# Fitting a nanobody to a monooxygenase surface

How can one binder cover exposed hydrocarbon while satisfying the arginines and backbone polar groups beside it? That was the problem posed by this largely helical site on antibiotic biosynthesis monooxygenase from a Gammaproteobacteria bacterium. Every structure and verdict here came from computational prediction, with nothing measured in an assay.

Target: MIALLAKMSVVEGREAEFEAVMGELIASVRANEPGNKLYTLVKNDSGYTVMELYENQEALVAHGQSEHFRAAGPKFAGLLAGRPELQQFEVVA

Starting nanobody: QVQLAESGGGLVQAGGSLRLSCAASGRTDSIFQMGWFRQAPGKERDFVAGITLFLDFKYYADSVKGRFTITRDNYKNTLYLQMDSLKPEDTAVYYCKGYYYDSDTGETDAVWGQGTLVTVSS

The two are predicted to dock like this:
Amino acid sequence: MIALLAKMSVVEGREAEFEAVMGELIASVRANEPGNKLYTLVKNDSGYTVMELYENQEALVAHGQSEHFRAAGPKFAGLLAGRPELQQFEVVA
Amino acid sequence: QVQLAESGGGLVQAGGSLRLSCAASGRTDSIFQMGWFRQAPGKERDFVAGITLFLDFKYYADSVKGRFTITRDNYKNTLYLQMDSLKPEDTAVYYCKGYYYDSDTGETDAVWGQGTLVTVSS
Repeated sequence: MIALLAKMSVVEGREAEFEAVMGELIASVRANEPGNKLYTLVKNDSGYTVMELYENQEALVAHGQSEHFRAAGPKFAGLLAGRPELQQFEVVA
Repeated sequence: QVQLAESGGGLVQAGGSLRLSCAASGRTDSIFQMGWFRQAPGKERDFVAGITLFLDFKYYADSVKGRFTITRDNYKNTLYLQMDSLKPEDTAVYYCKGYYYDSDTGETDAVWGQGTLVTVSS
């Protein structure tokens, strides 16, 4: 099982728009990716993080190649203040 | 319009390394996702590695994971595939693919490069 954390920097004042785009993407992932076990947006004082779990490498590739993920890319235009920081993990327990 | 041009293919001994390049030109600021695919003789075009540009999210086919590395130079609009520990099974024509937003139609579209041949001898 593979875990991802994507730290995302959102343009100040565009948080509601970002959350709306993420909400649509999250719904699509949950509906169309049986190999995804978690896809959720969280936040704290440092900003937003997307938390993701995939059953295996095939599920991760399916996510990257999905139409709904591809369609979401342009919708983030103007909403991100910087390059997201992505970390990938092996699930040990 | 986006154009892609691959380079860096050639003949290499098993266990060796090659670095493929894919130079993007035209409306490159509209590109939001890129990837590498390969086609061995008599086979269908298979996914190798991909990257989403807005997240720098990288993903690999199982057959190349741990041996191949996809990277991007935003300054040069160039996608790379570092191929290490090459095997004869990696012999194929390698294609770069780009996905871009077409502002004229409001839809996403895709473009392929011409391909670059990689031959791995045993």

Numbering runs sequentially along each chain, not by an antibody scheme. Changes are always in the binder, and target residues are marked as such. Each candidate was built on the incumbent, the best design so far.

## Candidate 1: T52M, F54A, L55F, Y99D

In CDR2, T52 touched target F69, F54 lay against target G73 and F76, and L55 met target M8, F69 and P84. In CDR3, Y99 hydrogen-bonded to target R70. Together, the changes weakened the predicted interaction. No reliable pose emerged, and no single change could be blamed.

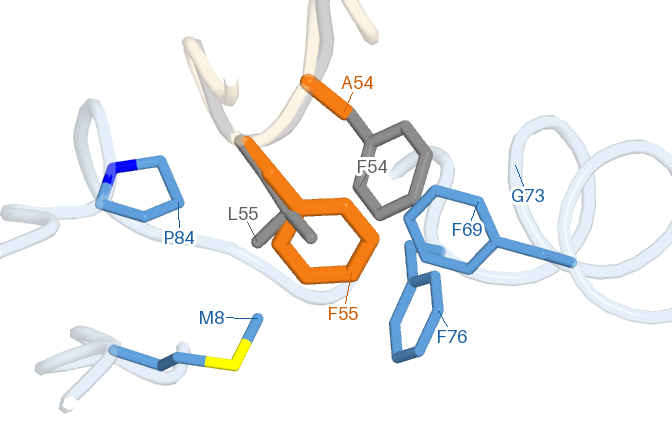
L55F and F54A overlaid on the incumbent's pose near target M8, F69 and F76, with old side chains gray, new ones orange and target residues blue. Here and below, any dashes link polar atoms that lie close in one sampled model; the text counts only contacts that most of the models share.

## Candidate 2: F32V, F54Q

F32, in CDR1, rested on target R70 and P74, while F54 covered target G73 and F76. With both replaced, the modelled hold loosened greatly. The placement was uncertain, but losing two broad rings plausibly uncovered the helix.

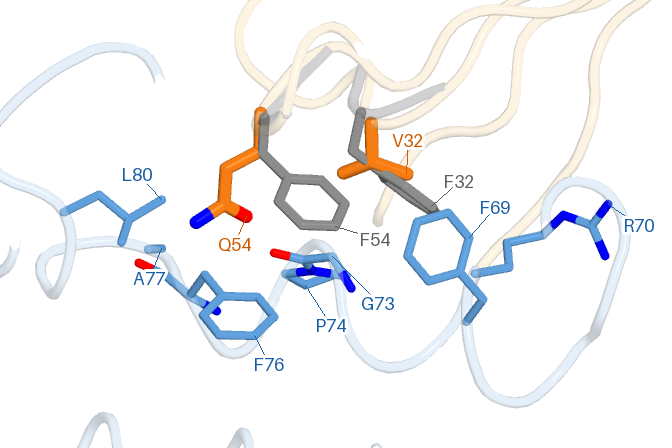
F54Q and F32V overlaid on the incumbent's pose near target R70, P74 and F76.

## Candidate 3: F32Y, L55A, D56G, Y101V

F32 and Y101 shared target P74, L55 occupied the patch around target M8, and D56 formed a salt bridge with target R83. This variant lost predicted affinity. Without a dependable pose, the cause stayed unresolved.

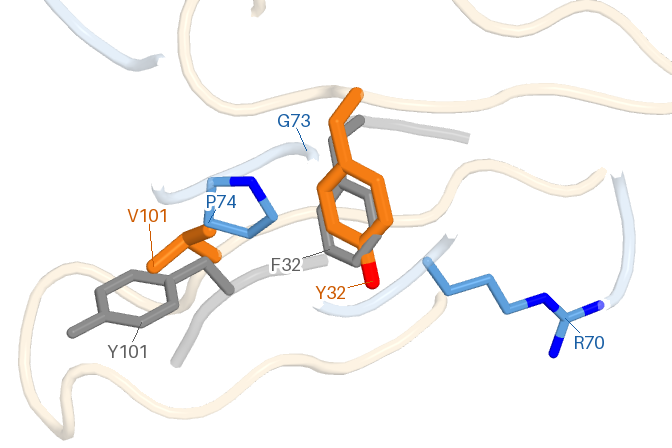
F32Y and Y101V beside target R70, G73 and P74.

## Candidate 4: L55M, Y99F

L55 contacted target M8, F69 and P84, and Y99 both leaned on and hydrogen-bonded to target R70. The candidate was predicted to perform like the incumbent, which stayed. M55 retained target F69 and P84, while F99 still lay against the arginine, suggesting that the tyrosine hydroxyl was dispensable.

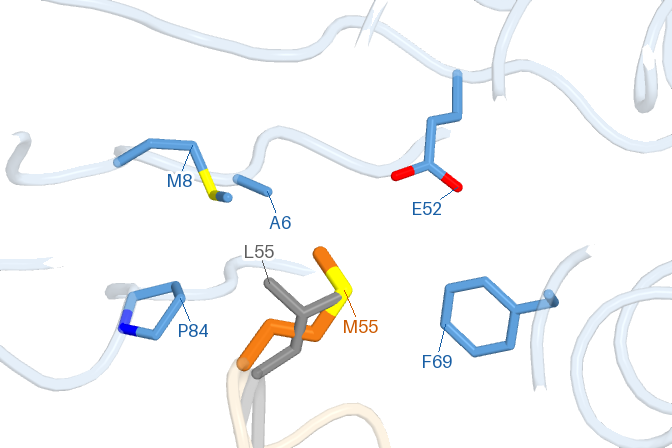
L55M near target M8, F69 and P84.

## Candidate 5: L55N, Y101M

L55 sat in its nonpolar patch, and Y101 rested on target P74. The changes left the predicted interaction about the same and were not kept. N55 touched only target P84, and M101 preserved the proline contact. F54 now reached target M8 and L80, and Q33 hydrogen-bonded to target R70, perhaps compensating.

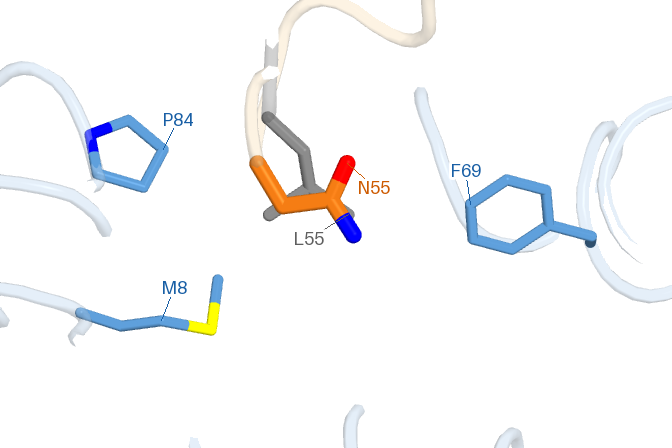
L55N near target M8, F69 and P84.

## Candidate 6: F54M, F57L

F54 covered target G73 and F76, while F57 nestled among target L4, L60, H63, F69 and L86. With these changes, the computed hold loosened sharply, and no credible pose remained. Both removed aromatic rings, but this pair could not reveal which mattered.

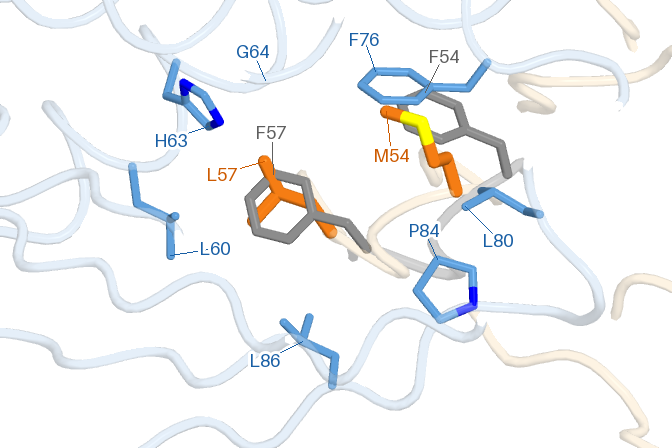
F57L and F54M near target L60, F76 and L86.

## Candidate 7: F54H, L55R, Y59H, Y99S

F54 and L55 supplied nonpolar packing, Y59 hydrogen-bonded to the backbone of target G64, and Y99 engaged target R70. The variant lost much of its predicted affinity and could not be placed reliably. So much added polarity may have suited the greasy surface poorly.

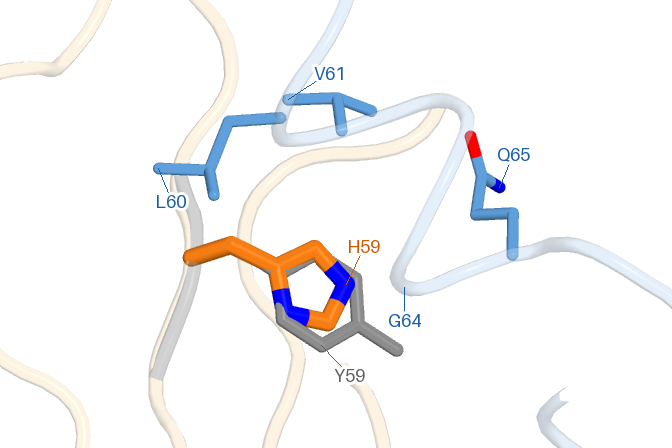
Y59H overlaid on the incumbent's pose near target V61, G64 and Q65.

## Candidate 8: T52A, T108E

T52 touched target F69, whereas T108, in CDR3, only grazed target P74. This binder far outperformed the incumbent in prediction and replaced it. A52 still met target F69, now joined by Q33. E108 formed a salt bridge with target R70, which lost its hydrogen bond to Y99. Either the charge pairing or a snugger fit around the smaller alanine could have helped.

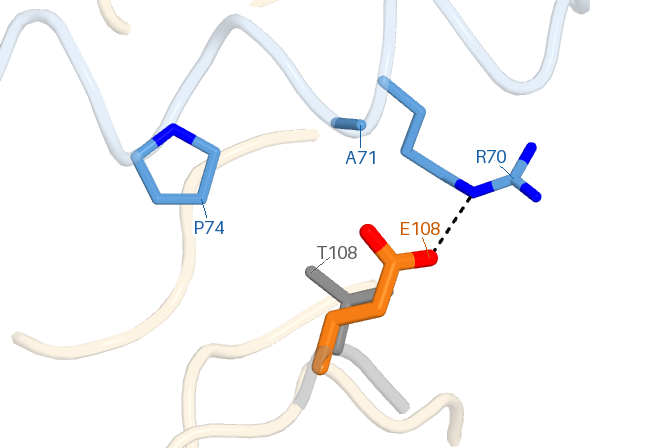
T108E beside target R70, A71 and P74.

## Candidate 9: L55M, K58T

L55 now touched only target F69, and K58 had no lasting partner. The pair left the predicted interaction essentially unchanged, so the incumbent stood. M55 added target P84, and the backbones of M55 and L53 hydrogen-bonded to target R83, while T58 remained unengaged. Extra contacts evidently did not guarantee a gain.

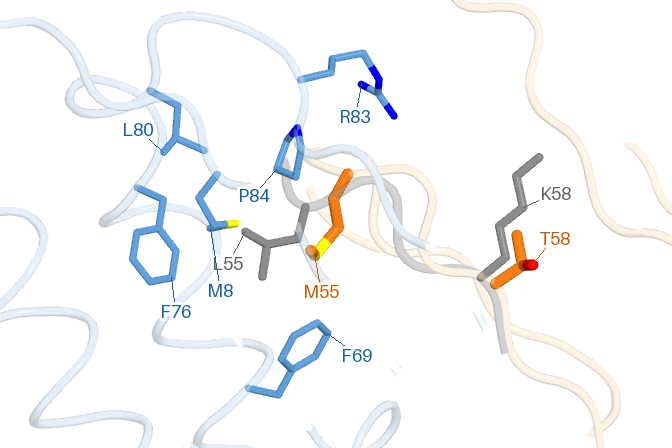
L55M and K58T with target F69, R83 and P84.

## Candidate 10: S30G, L55M, F57L, K58T

S30 and K58 lacked steady contacts, L55 touched target F69, and F57 filled the hollow around target L4, L60 and L86. With these changes, the modelled hold tightened, and all were carried forward.

L57 kept only target F69 and L86, while M55 reached target M8, M22 and F69. F32 gained target G73, D56 hydrogen-bonded to the backbone of target L86, and E108 stopped packing against target R70. Since L55M with K58T had been neutral, the gain probably required F57L or S30G, perhaps by letting the loops resettle.

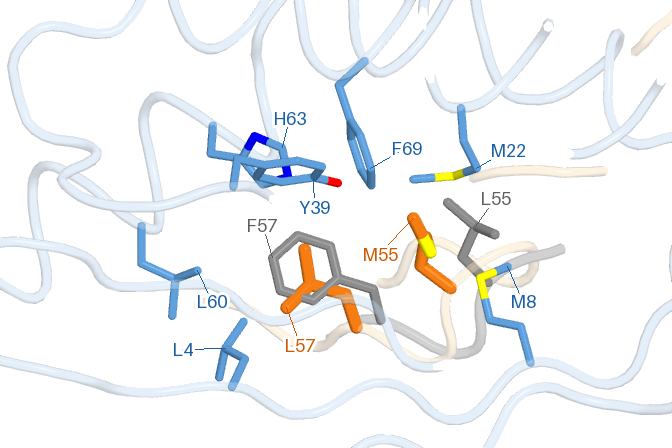
F57L and L55M among target L4, M8, M22 and F69.

## Candidate 11: E108I, D109E

E108 by now rested on target P74, and D109 had no persistent contact. The variant gained predicted affinity and became the incumbent. I108 spanned target R70 and P74, and Y99 recovered its hydrogen bond, although D56 lost its bond to target L86. E109 remained unengaged. Isoleucine plausibly suited the proline ring and the arginine's hydrocarbon stem, though its effect was not isolated.

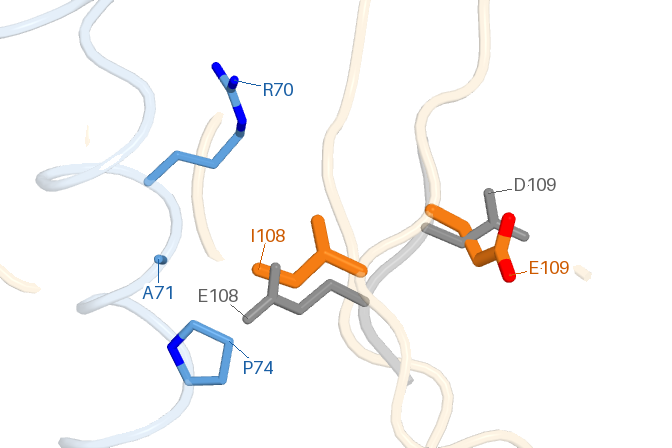
E108I and D109E near target R70, A71 and P74.

## Candidate 12: D56G, G106K, I108T, A110D

D56 paired with target R83, I108 covered target R70 and P74, and G106 and A110 had no steady partners. The candidate was computed to perform like the incumbent and was set aside. G56 gave up the salt bridge, T108 merely brushed target P74, and M55 gained target V50. The contacts did not clearly explain this tolerance.

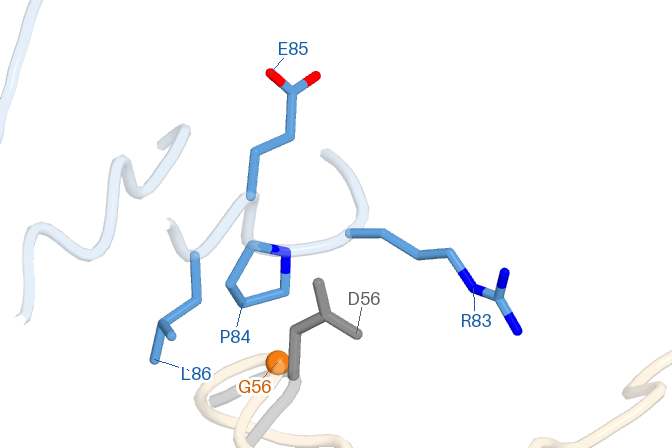
D56G beside target R83, P84 and L86.

## Candidate 13: Q33V, Y101N

Q33 hydrogen-bonded to the backbone of target G64, and Y101 lay on target P74. These changes severely weakened the predicted interaction, leaving no trustworthy pose. Valine cannot make that side-chain bond, and asparagine offers proline little nonpolar surface, so either could have contributed.

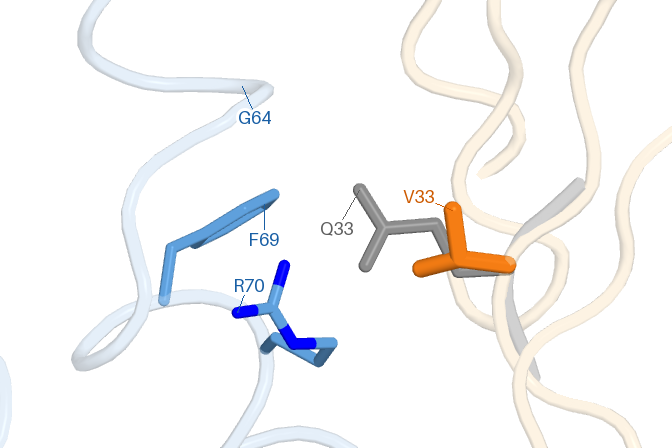
Q33V overlaid on the incumbent's pose near target G64, F69 and R70.

## Candidate 14: Y59W, Y101R

Y59 lay against target G64 and bonded to its backbone, while Y101 covered target P74. With both replaced, the modelled hold loosened greatly. W59 contacted target V61, G64 and F69 without the hydrogen bond, R101 scarcely reached the proline, and I108 lost target R70. Added bulk apparently could not make up for these losses.

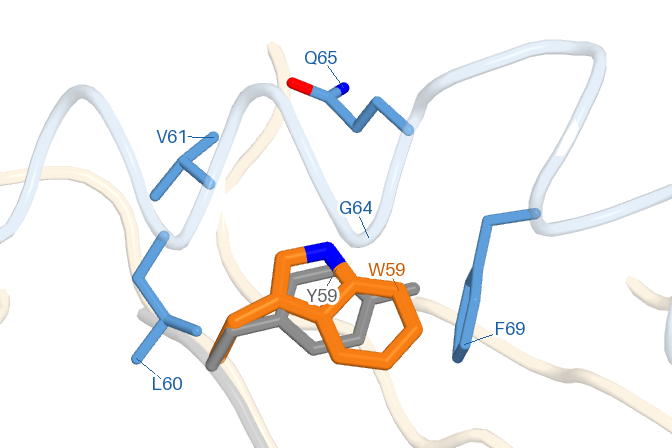
Y59W among target V61, G64 and F69.

## Candidate 15: F32Q, L57I, Y59H, Y99E

F32 spanned target R70, G73 and P74, and L57 touched target F69 and L86. Y59 and Y99 hydrogen-bonded to target G64 and R70, respectively. Predicted affinity fell steeply, and the pose was uncertain. Several anchors were disturbed at once, obscuring their individual roles.

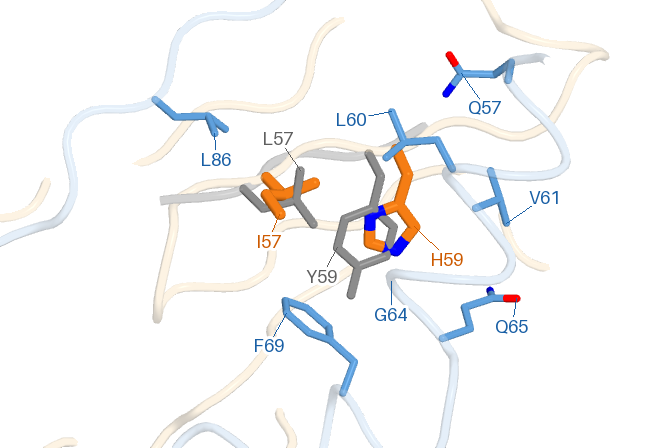
L57I and Y59H near target G64, F69 and L86.

## Candidate 16: F32D, Q33G, L57F, Y99N

F32 and Y99 flanked target R70, Q33 bonded to target G64, and L57 met target F69 and L86. This binder badly underperformed the incumbent in prediction, with no reliable placement. Phenylalanine had served at position 57 before, so the other changes were likelier causes.

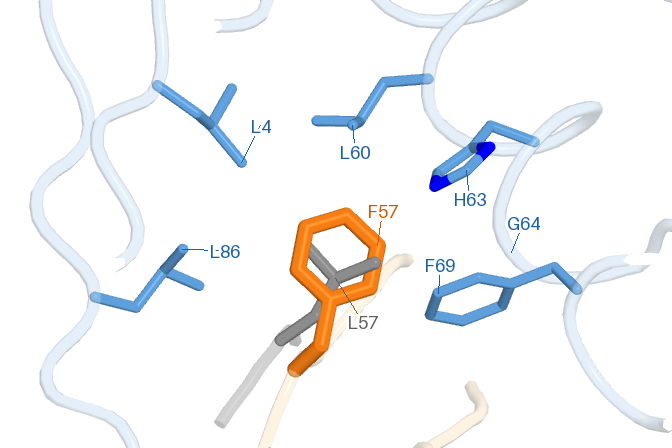
L57F near target L4, F69 and L86.

## Candidate 17: F54L, L57R

F54 covered target F69, G73 and F76, and L57 contacted target F69 and L86. The changes greatly weakened the predicted interaction. L54 touched only target A77, R57 formed a salt bridge with target E52, and Y59 lost its backbone hydrogen bond. The new charge pair probably could not repay the lost packing.

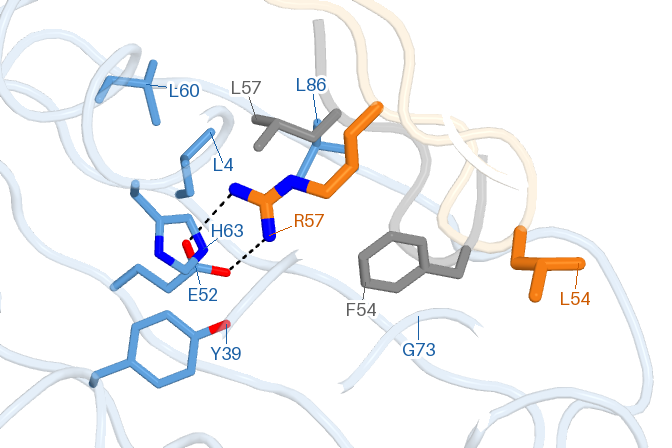
L57R and F54L near target E52, G73 and L86.

## What this target asks of a binder

Candidate 11 was best overall, with a confidently modelled interface and a large predicted gain over the start. It carried S30G, T52A, L55M, F57L, K58T, T108I and D109E.

Final nanobody: QVQLAESGGGLVQAGGSLRLSCAASGRTDGIFQMGWFRQAPGKERDFVAGIALFMDLTYYADSVKGRFTITRDNYKNTLYLQMDSLKPEDTAVYYCKGYYYDSDTGEIEAVWGQGTLVTVSS

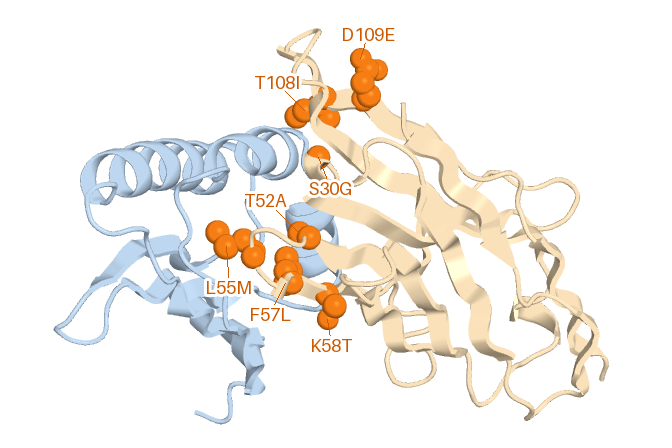
The final complex, with the target pale blue, the binder pale orange and side chains differing from the start as orange spheres.

The predictions favored broad nonpolar cover from target F69 to F76. Every candidate replacing F32 or F54 fared worse, though always alongside other changes. Around target F69, they favored small A52, flexible M55 and hydrophobic L57. Near target R70 and P74, they favored I108 and the rings of Y99 and Y101, while tolerating F99 and M101.

They also favored keeping Q33 and Y59 as hydrogen-bond partners for the backbone of target G64. Framework contacts from F47, Y60, D62 and K65 persisted but went untested.

Salt bridges appeared negotiable: the best design had none at position 108, and a candidate without D56 held level. The predictions argued against stripping the aromatic cover, sacrificing the backbone hydrogen bonds, or putting arginine into the nonpolar contacts at positions 55, 57 and 101.